# Substitutions at the Edge of a Beta-Sheet: A Nanobody Against FlbD

The target is the bacterial flagellar protein FlbD, and the binder is a nanobody, a single antibody domain that makes its contacts through three loops, CDR1 to CDR3. The structures and the outcomes described here are all computed predictions; nothing was measured.

Target, FlbD: MIKVTRLNDAVMVVNVEKIQSLQATPDTVITFTNHDKLMVKEPLEEISQRIVEYRRAVNCRPVDGENIGQSLHRQRVD

Binder, starting nanobody: QVQLAESGGGLVQAGGSLRLSCAASGRTSSLLSMGWFRQAPGKERDFVAGIGYSGDRTYYADSVKGRFTITRDNYKNTLYLQMDSLKPEDTAVYYCKGIEEGYSPYSLIEVWGQGTLVTVSS

Predicted complex (target, then binder):
């Protein structure tokens, strides 16, 4: 679970396991695996970093091994 | 429900300028990101420029960078496109697009205007 902020300043948590993609429109849009879309205030790069930190906290080691060097734009999450 | 209406199109000589407007009406409080697209005859609709809800973040297609400026006035619920140094290849129908939040925060809906024709003559 990670915290995100709606454009009306409402804070909510989302299930990282259900996130399919991120897109800048230029506002950040989260697409979930069920095709729901949520627009959030945080920049795409900040949401991507929160996902990486969540994955590291729940796993014994980083998801991509030693380095998270993928493009932050349209980052796919697993 | 949000409605979008474009205006300000017309005929202009190459090197000239136009300012397009897109007035939003209806449930404008649900309107989030906005942008401009264009469609030349026989081509697909192409991205021109986008602007975030707050107006602070903008994106431009490479073909218009430095010539076009997108702005929005959230008090007037109006999106603008200032087009300078116009070229014949800018000739197209220009469409205003909005992203609207539906009745659920998980429901984003694309809203389009009817378009305004810009013709740039040489």
């Amino acid at each position: 679970m990670i915290k995100v902020t709606r454009l009306n300043d409402a804070v909510m948590v989302v299930n990282v396991e259900k996130i399919q993609s991120l897109q800048a429109t230029p506002d950040t849009v989260i697409t979930f695996t069920n095709h729901d879309k949520l627009m959030v205030k945080e920049p795409l790069e900040e949401i991507s970093q929160r996902i990486v930190e969540y994955r590291r906290a729940v796993n014994c080691r980083p998801v991509d091994g030693e380095n998270i060097g993928q493009s932050l734009h349209r980052q796919r999450v697993d | 429900q949000v409605q979008l209406a474009e205006s300000g199109g017309g005929l202009v000589q190459a090197g000239g300028s136009l300012r397009l407007s897109c007035a939003a009406s209806g449930r404008t409080s649900s309107l989030l990101s906005m942008g401009w697209f264009r469609q030349a005859p026989g081509k697909e609709r192409d991205f021109v420029a986008g602007i975030g809800y707050s107006g602070d973040r903008t994106y431009y297609a490479d073909s218009v960078k430095g010539r076009f400026t997108i702005t929005r006035d959230n008090y007037k619920n109006t999106l603008y496109l200032q087009m300078d140094s116009l070229k014949p290849e800018d000739t197209a129908v220009y469409y205003c697009k909005g992203i609207e939040e539906g009745y659920s925060p998980y429901s984003l809906i694309e809203v389009w205007g009817q378009g305004t024709l810009v013709t740039v003559s040489s």

Residues are numbered sequentially along each chain, not by an antibody scheme.

## The site and the starting interface

The target site combines strand residues (R6, M12, A24, V29, F32, D36, K37, L38, M39) with loop residues (L7, T25, P26, D27, K41, E42, P43). Much of it is greasy, with charges around it.

In the starting model, binder CDR1 placed L32 against target L7 and M39, while S33 hydrogen-bonded to T25 and D27. In CDR2, Y53 lay on L7 and its backbone hydrogen-bonded to D27; R57 rested on P26. CDR3 supplied the rest. I99 covered T25 and M39, E101 formed a salt bridge with R6, and P105 sat against R6. Y106 reached M12, F32, D36 and L38 and paired backbone to backbone with K37, and L108 filled in over V29, K37 and M39.

Each mutant below is compared with the template, meaning the best design so far.

## Y59L

This substitution replaced a CDR2 tyrosine that had no steady contact with the target. The change, made alone, is predicted to be advantageous, and the mutant became the template. L59 now lightly touched A24 and P26. A likely reason is that an aliphatic side chain suits these two nonpolar neighbors better than a tyrosine whose hydroxyl had no partner there.

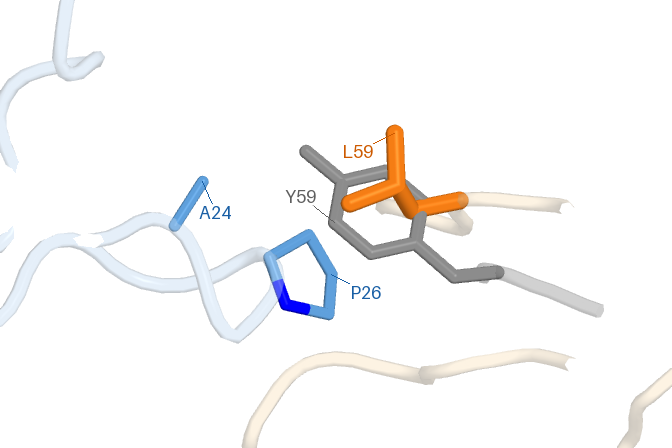
Y59L near target residues A24 and P26, with the old side chain in gray, the new one in orange and the target's residues in blue. The close-ups each come from a single predicted structure, whose polar contacts are dashed; only those that persist from model to model count as bonds in the text.

## L32F and S33R

Two neighboring CDR1 residues changed together. L32 had lain on L7 and M39; S33 had touched T25 and hydrogen-bonded to T25 and D27. The pair is predicted to be strongly damaging, and the template stayed as it was. The model no longer placed the binder with confidence, so the new contacts can't be read. Two larger side chains may have been too bulky for this spot, but the effects of the two can't be separated.

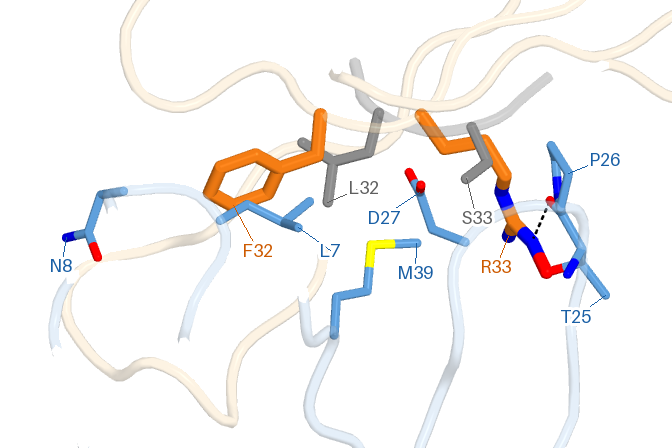
L32F and S33R beside target residues L7, N8, T25, P26, D27 and M39.

## L32Q

Here L32 changed alone, from a leucine resting on L7 and M39 to a glutamine of similar length. The substitution is predicted to be damaging, so the template was kept. Q32 still met both L7 and M39, so the loss wasn't one of reach. More likely, burying a polar amide against two greasy side chains carried a cost that leucine avoids.

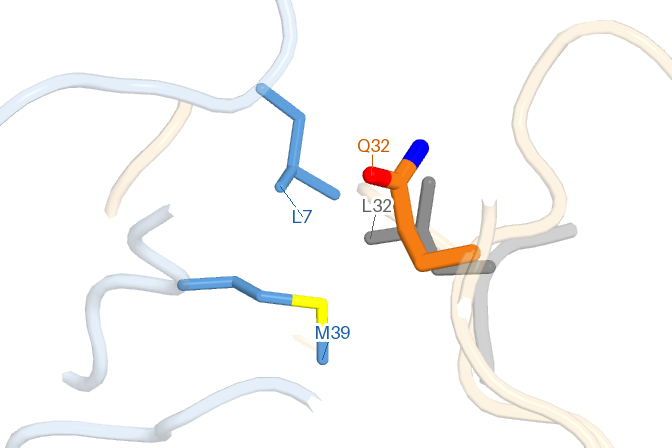
L32Q against target residues L7 and M39.

## S33L

S33 was the small polar residue touching T25 and hydrogen-bonded to T25 and D27. Replacing it with leucine is predicted to be damaging, and the template didn't change. No trustworthy placement came out of the model, which leaves the new contacts unknown. Leucine's side chain can't form hydrogen bonds, so the loss of those to T25 and D27 is a plausible cause.

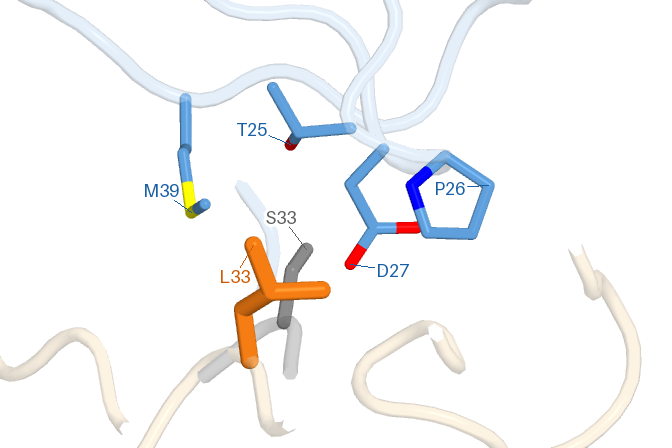
S33L near target residues T25, P26, D27 and M39.

## S33Y, I51W and G52N

This mutant enlarged three residues at once. S33 held its hydrogen bonds to T25 and D27, I51 made slight contact with T25 and P26, and G52 did the same with P26 and D27. Together the substitutions are predicted to be strongly damaging; the template stood. The binding pose became uncertain. Added bulk where the loops run close to the target is a reasonable suspect, though no single substitution can be blamed.

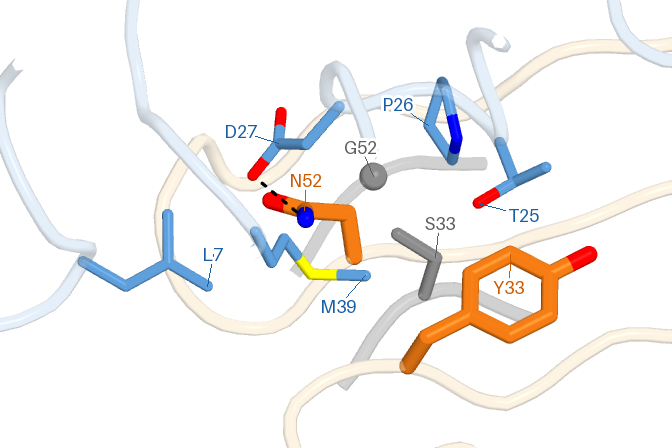
S33Y and G52N around target residues L7, T25, P26, D27 and M39.

## G52Q and Y106S

G52 made only light contact with P26 and D27. Y106 was far more engaged, covering M12, F32, D36 and L38 while its backbone paired with that of K37. Changing both is predicted to be strongly damaging, and the mutant was set aside. Its pose couldn't be trusted. Serine is too small to fill the space of an aromatic ring, which may explain much of the loss, but G52Q could have contributed.

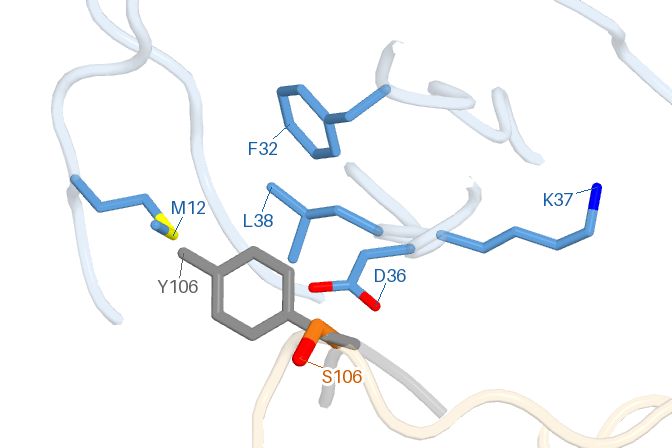
Y106S among target residues M12, F32, D36, K37 and L38.

## Y53R and P105I

Y53 rested on L7, with its backbone hydrogen-bonded to D27, and P105 sat against R6. The double mutant is predicted to be advantageous and became the new template. R53 kept both of the tyrosine's contacts. I105 held on to R6 and also reached M12 and L38, so the clearest gain in contacts was at 105, where a larger aliphatic side chain could cover more nonpolar surface. The two substitutions weren't tested apart.

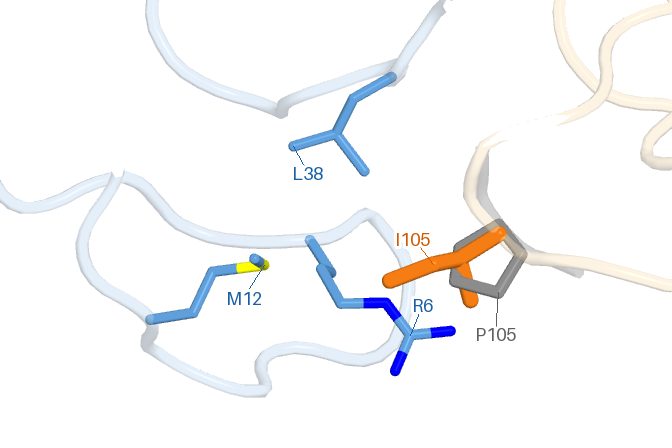
P105I with target residues R6, M12 and L38.

## G50A and I51V

Both CDR2 residues lay at the margin, brushing T25 and P26. This pair is predicted to be tolerated, with no real change in either direction, so the template remained. A50 and V51 made the same light contacts. Elsewhere, S33 gained a hydrogen bond to the backbone of T25 while I105 lost its contact with M12. Such small changes in nonpolar side chains would be expected to matter little.

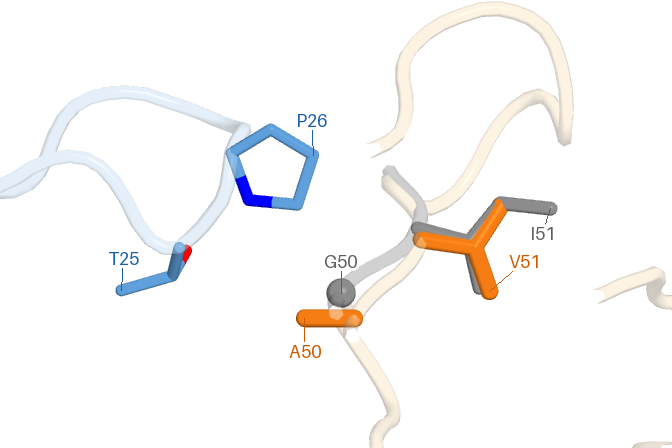
G50A and I51V beside target residues T25 and P26.

## R53Y and Y106H

R53 lay on L7 with its backbone bonded to D27. In this template Y106 covered F32, D36 and L38 and kept its backbone pairing with K37. Reverting 53 to tyrosine and placing histidine at 106 is predicted to be strongly damaging, and the template was retained. Y53 had the same contacts as R53. H106 lost F32, and I105 lost L38. Histidine's smaller, more polar ring may suit this greasy surface less well, although the reversion at 53 can't be cleared.

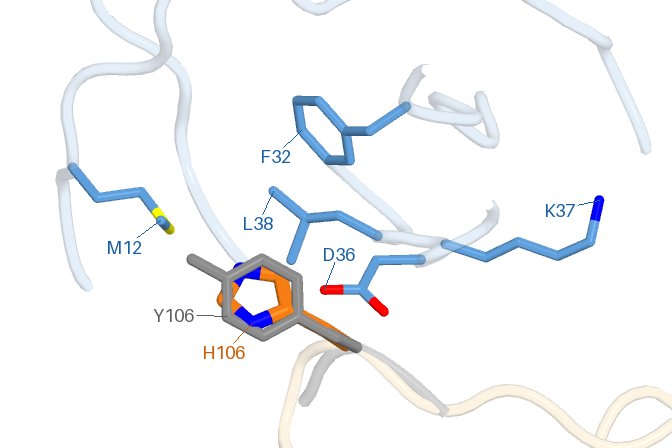
Y106H among target residues M12, F32, D36, K37 and L38.

## I51V

This was the valine substitution by itself, at a position only grazing T25 and P26. It too is predicted to be tolerated, and with no gain to carry forward the template stayed put. V51 made the same slight contacts. Isoleucine and valine differ by a single methylene group, so a neutral result fits their chemistry.

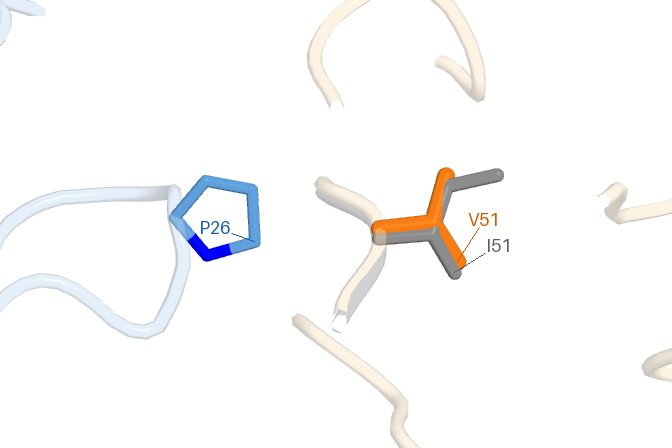
I51V near target residue P26.

## G50A, E101L and S107T

All three residues had only weak contacts in this template: G50 with T25 and P26, E101 with R6, and S107 with K37. The starting salt bridge between E101 and R6 was no longer present. The triple mutant is predicted to be advantageous and became the template. A50 and T107 touched what their predecessors had touched, while L101 had no steady contact at all. The contacts therefore don't explain the gain, and it can't be assigned to any one substitution.

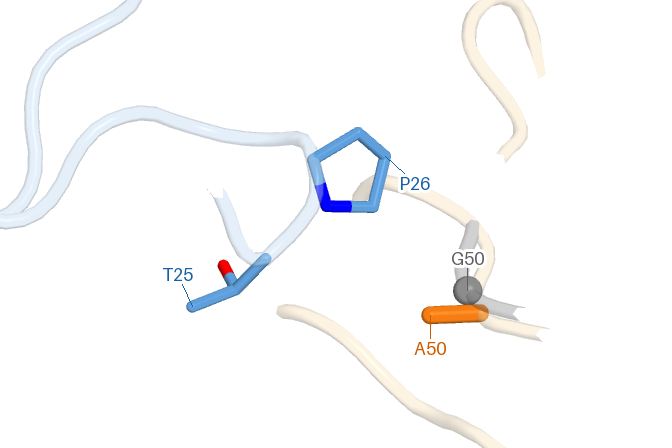
G50A with target residues T25 and P26.

## G52Y, L59A and Y106M

G52 skimmed P26 and D27, L59 now lay firmly on A24 and P26, and Y106 covered F32, D36 and L38 with its backbone paired to K37. Changing all three is predicted to be strongly damaging, leaving the template in place. The model lost confidence in the pose. Replacing an aromatic ring with a flexible chain and trimming L59 both remove shape that had been in use, but their shares of the loss are unknown.

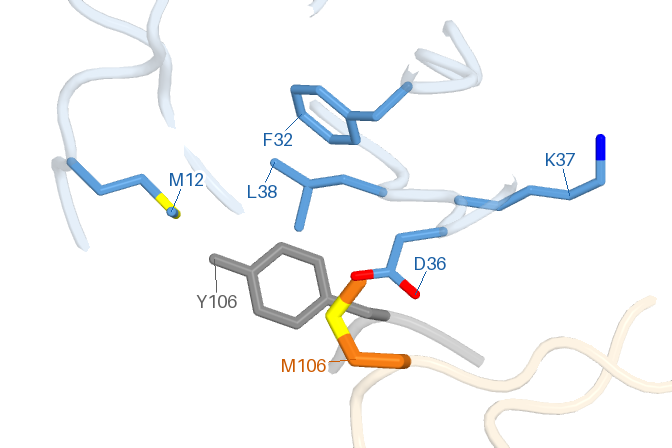
Y106M, with the mutant laid onto the earlier design's pose, near target residues M12, F32, D36, K37 and L38.

## R57Y and L108W

R57 had become a busy residue: it touched P26 and P43, formed a salt bridge with D27 and hydrogen-bonded to the backbone of K41. L108 covered V29, K37 and M39. The double mutant is predicted to be tolerated, roughly matching the template, which was kept. The binder sat differently, however, with Y57 on L7 and M39 and W108 on K41, E42 and P43. These large aromatics seem to have found other partners, so the result says little about either position in the original pose.

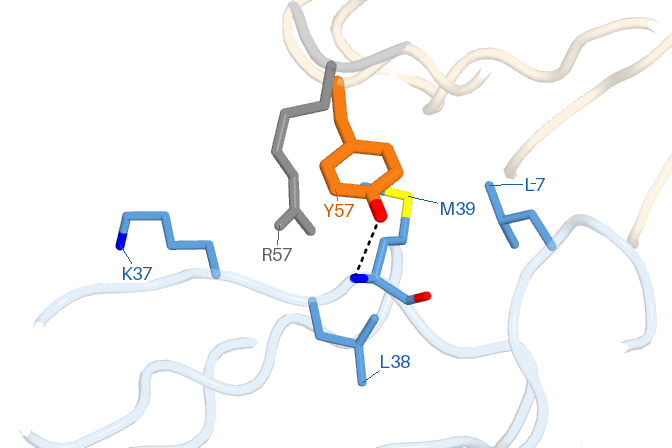
R57Y, with the old binder laid onto the new pose, near target residues L7, K37, L38 and M39.

## I51T and L108F

I51 made slight contact with T25 and P26, and L108 lay across V29, K37 and M39. Together these substitutions are predicted to be strongly damaging, and the template survived unchanged. Yet T51 kept its light contacts, and F108 kept all of leucine's while adding L38. The contacts offer no explanation, a reminder that more contact isn't always better.

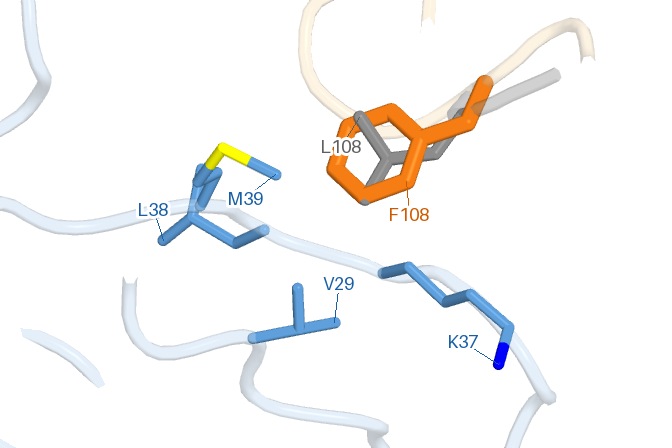
L108F among target residues V29, K37, L38 and M39.

## S33D and Y106F

S33 still occupied the polar spot by T25 and D27, and Y106 still covered F32, D36 and L38. This pair is predicted to be advantageous, and it became the template. D33 hydrogen-bonded to T25 and to the backbone of D27 and also touched M39, despite its negative charge lying close to that of D27. F106 regained M12 and kept the backbone pairing with K37. Those hydrogen bonds may offset the repulsion, and a ring without a hydroxyl may suit the greasy surface, but the credit is shared.

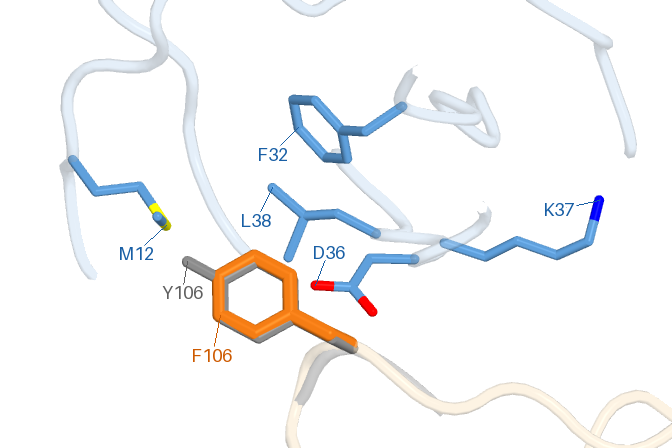
Y106F with target residues M12, F32, D36, K37 and L38.

## D33T, I99S and F106Y

D33 carried the hydrogen bonds just described, I99 lay on T25 and M39, and F106 covered M12, F32, D36 and L38. Replacing all three is predicted to be strongly damaging; the template held. T33 kept a hydrogen bond to D27 but lost its contact with M39, S99 only skimmed M39, and Y106 lost M12. L59 and L108 also gave up contacts, with A24 and M39 respectively. Less nonpolar cover is a likely common thread, with no single culprit.

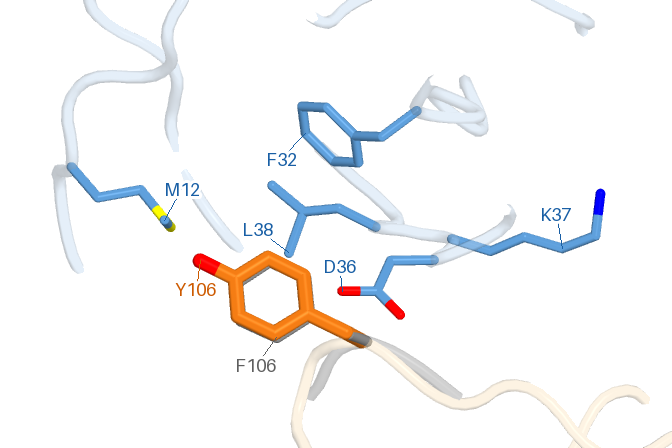
F106Y among target residues M12, F32, D36, K37 and L38.

## D33V and T107Y

D33 was hydrogen-bonded to T25 and to the backbone of D27, while T107 just reached K37. The double mutant is predicted to be strongly damaging, and the template was kept. No dependable pose emerged. Valine's side chain can't replace aspartate's hydrogen bonds, which may be part of the reason, but the much larger Y107 was never tested separately.

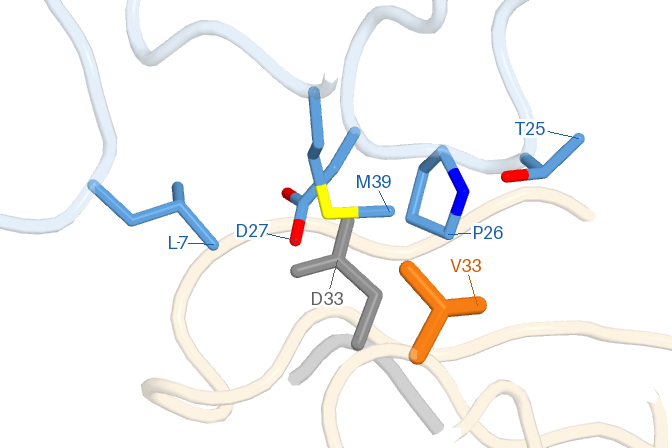
D33V near target residues L7, T25, P26, D27 and M39.

## The final design

The best design overall is the S33D and Y106F mutant, which also carries Y59L, Y53R, P105I, G50A, E101L and S107T. It is predicted to be a far stronger binder than the starting nanobody, with a confidently modelled interface.

Final nanobody: QVQLAESGGGLVQAGGSLRLSCAASGRTSSLLDMGWFRQAPGKERDFVAAIGRSGDRTLYADSVKGRFTITRDNYKNTLYLQMDSLKPEDTAVYYCKGIELGYSIFTLIEVWGQGTLVTVSS

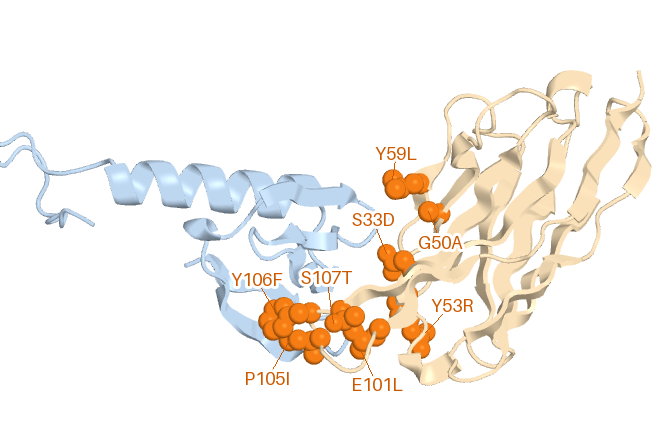
The whole final complex, with the target in pale blue, the binder in pale orange and the side chains that differ from the start as orange spheres.

## What this target wants from a binder

The predictions favor a greasy core with polar contacts at its edge. Position 106 appears central: an aromatic ring covers M12, F32, D36 and L38 while the backbone pairs with K37. Phenylalanine and tyrosine both appeared in working templates, whereas serine, histidine and methionine appeared only in strongly damaging combinations. Around it, I105 covers R6, M12 and L38, I99 covers T25 and M39, and L108 covers V29, K37 and M39. Aliphatic side chains served at all three, though none was tested alone.

At 32, leucine is favored over glutamine, even when the contacts look the same. At 59, leucine beside A24 and P26 is the clearest single gain. Position 33, facing T25 and D27, favors a small or acidic residue that can hydrogen-bond. Leucine was damaging there by itself, and arginine, tyrosine, threonine and valine all fell in damaging combinations.

R57 is worth keeping in this pose for its salt bridge with D27 and its contacts with P26, P43 and K41, although a mutant without it was tolerated in a different pose. R53 lies on L7 and bonds to D27 through its backbone, as tyrosine did, so its own benefit is unproven. Position 51 accepts valine, and 50 accepts alanine.

The predictions advise against polar side chains on the greasy patch and, more tentatively, against bulk at 33 and 52. They also caution against judging a substitution by its contacts alone, since L108F with I51T kept its contacts and still fared far worse.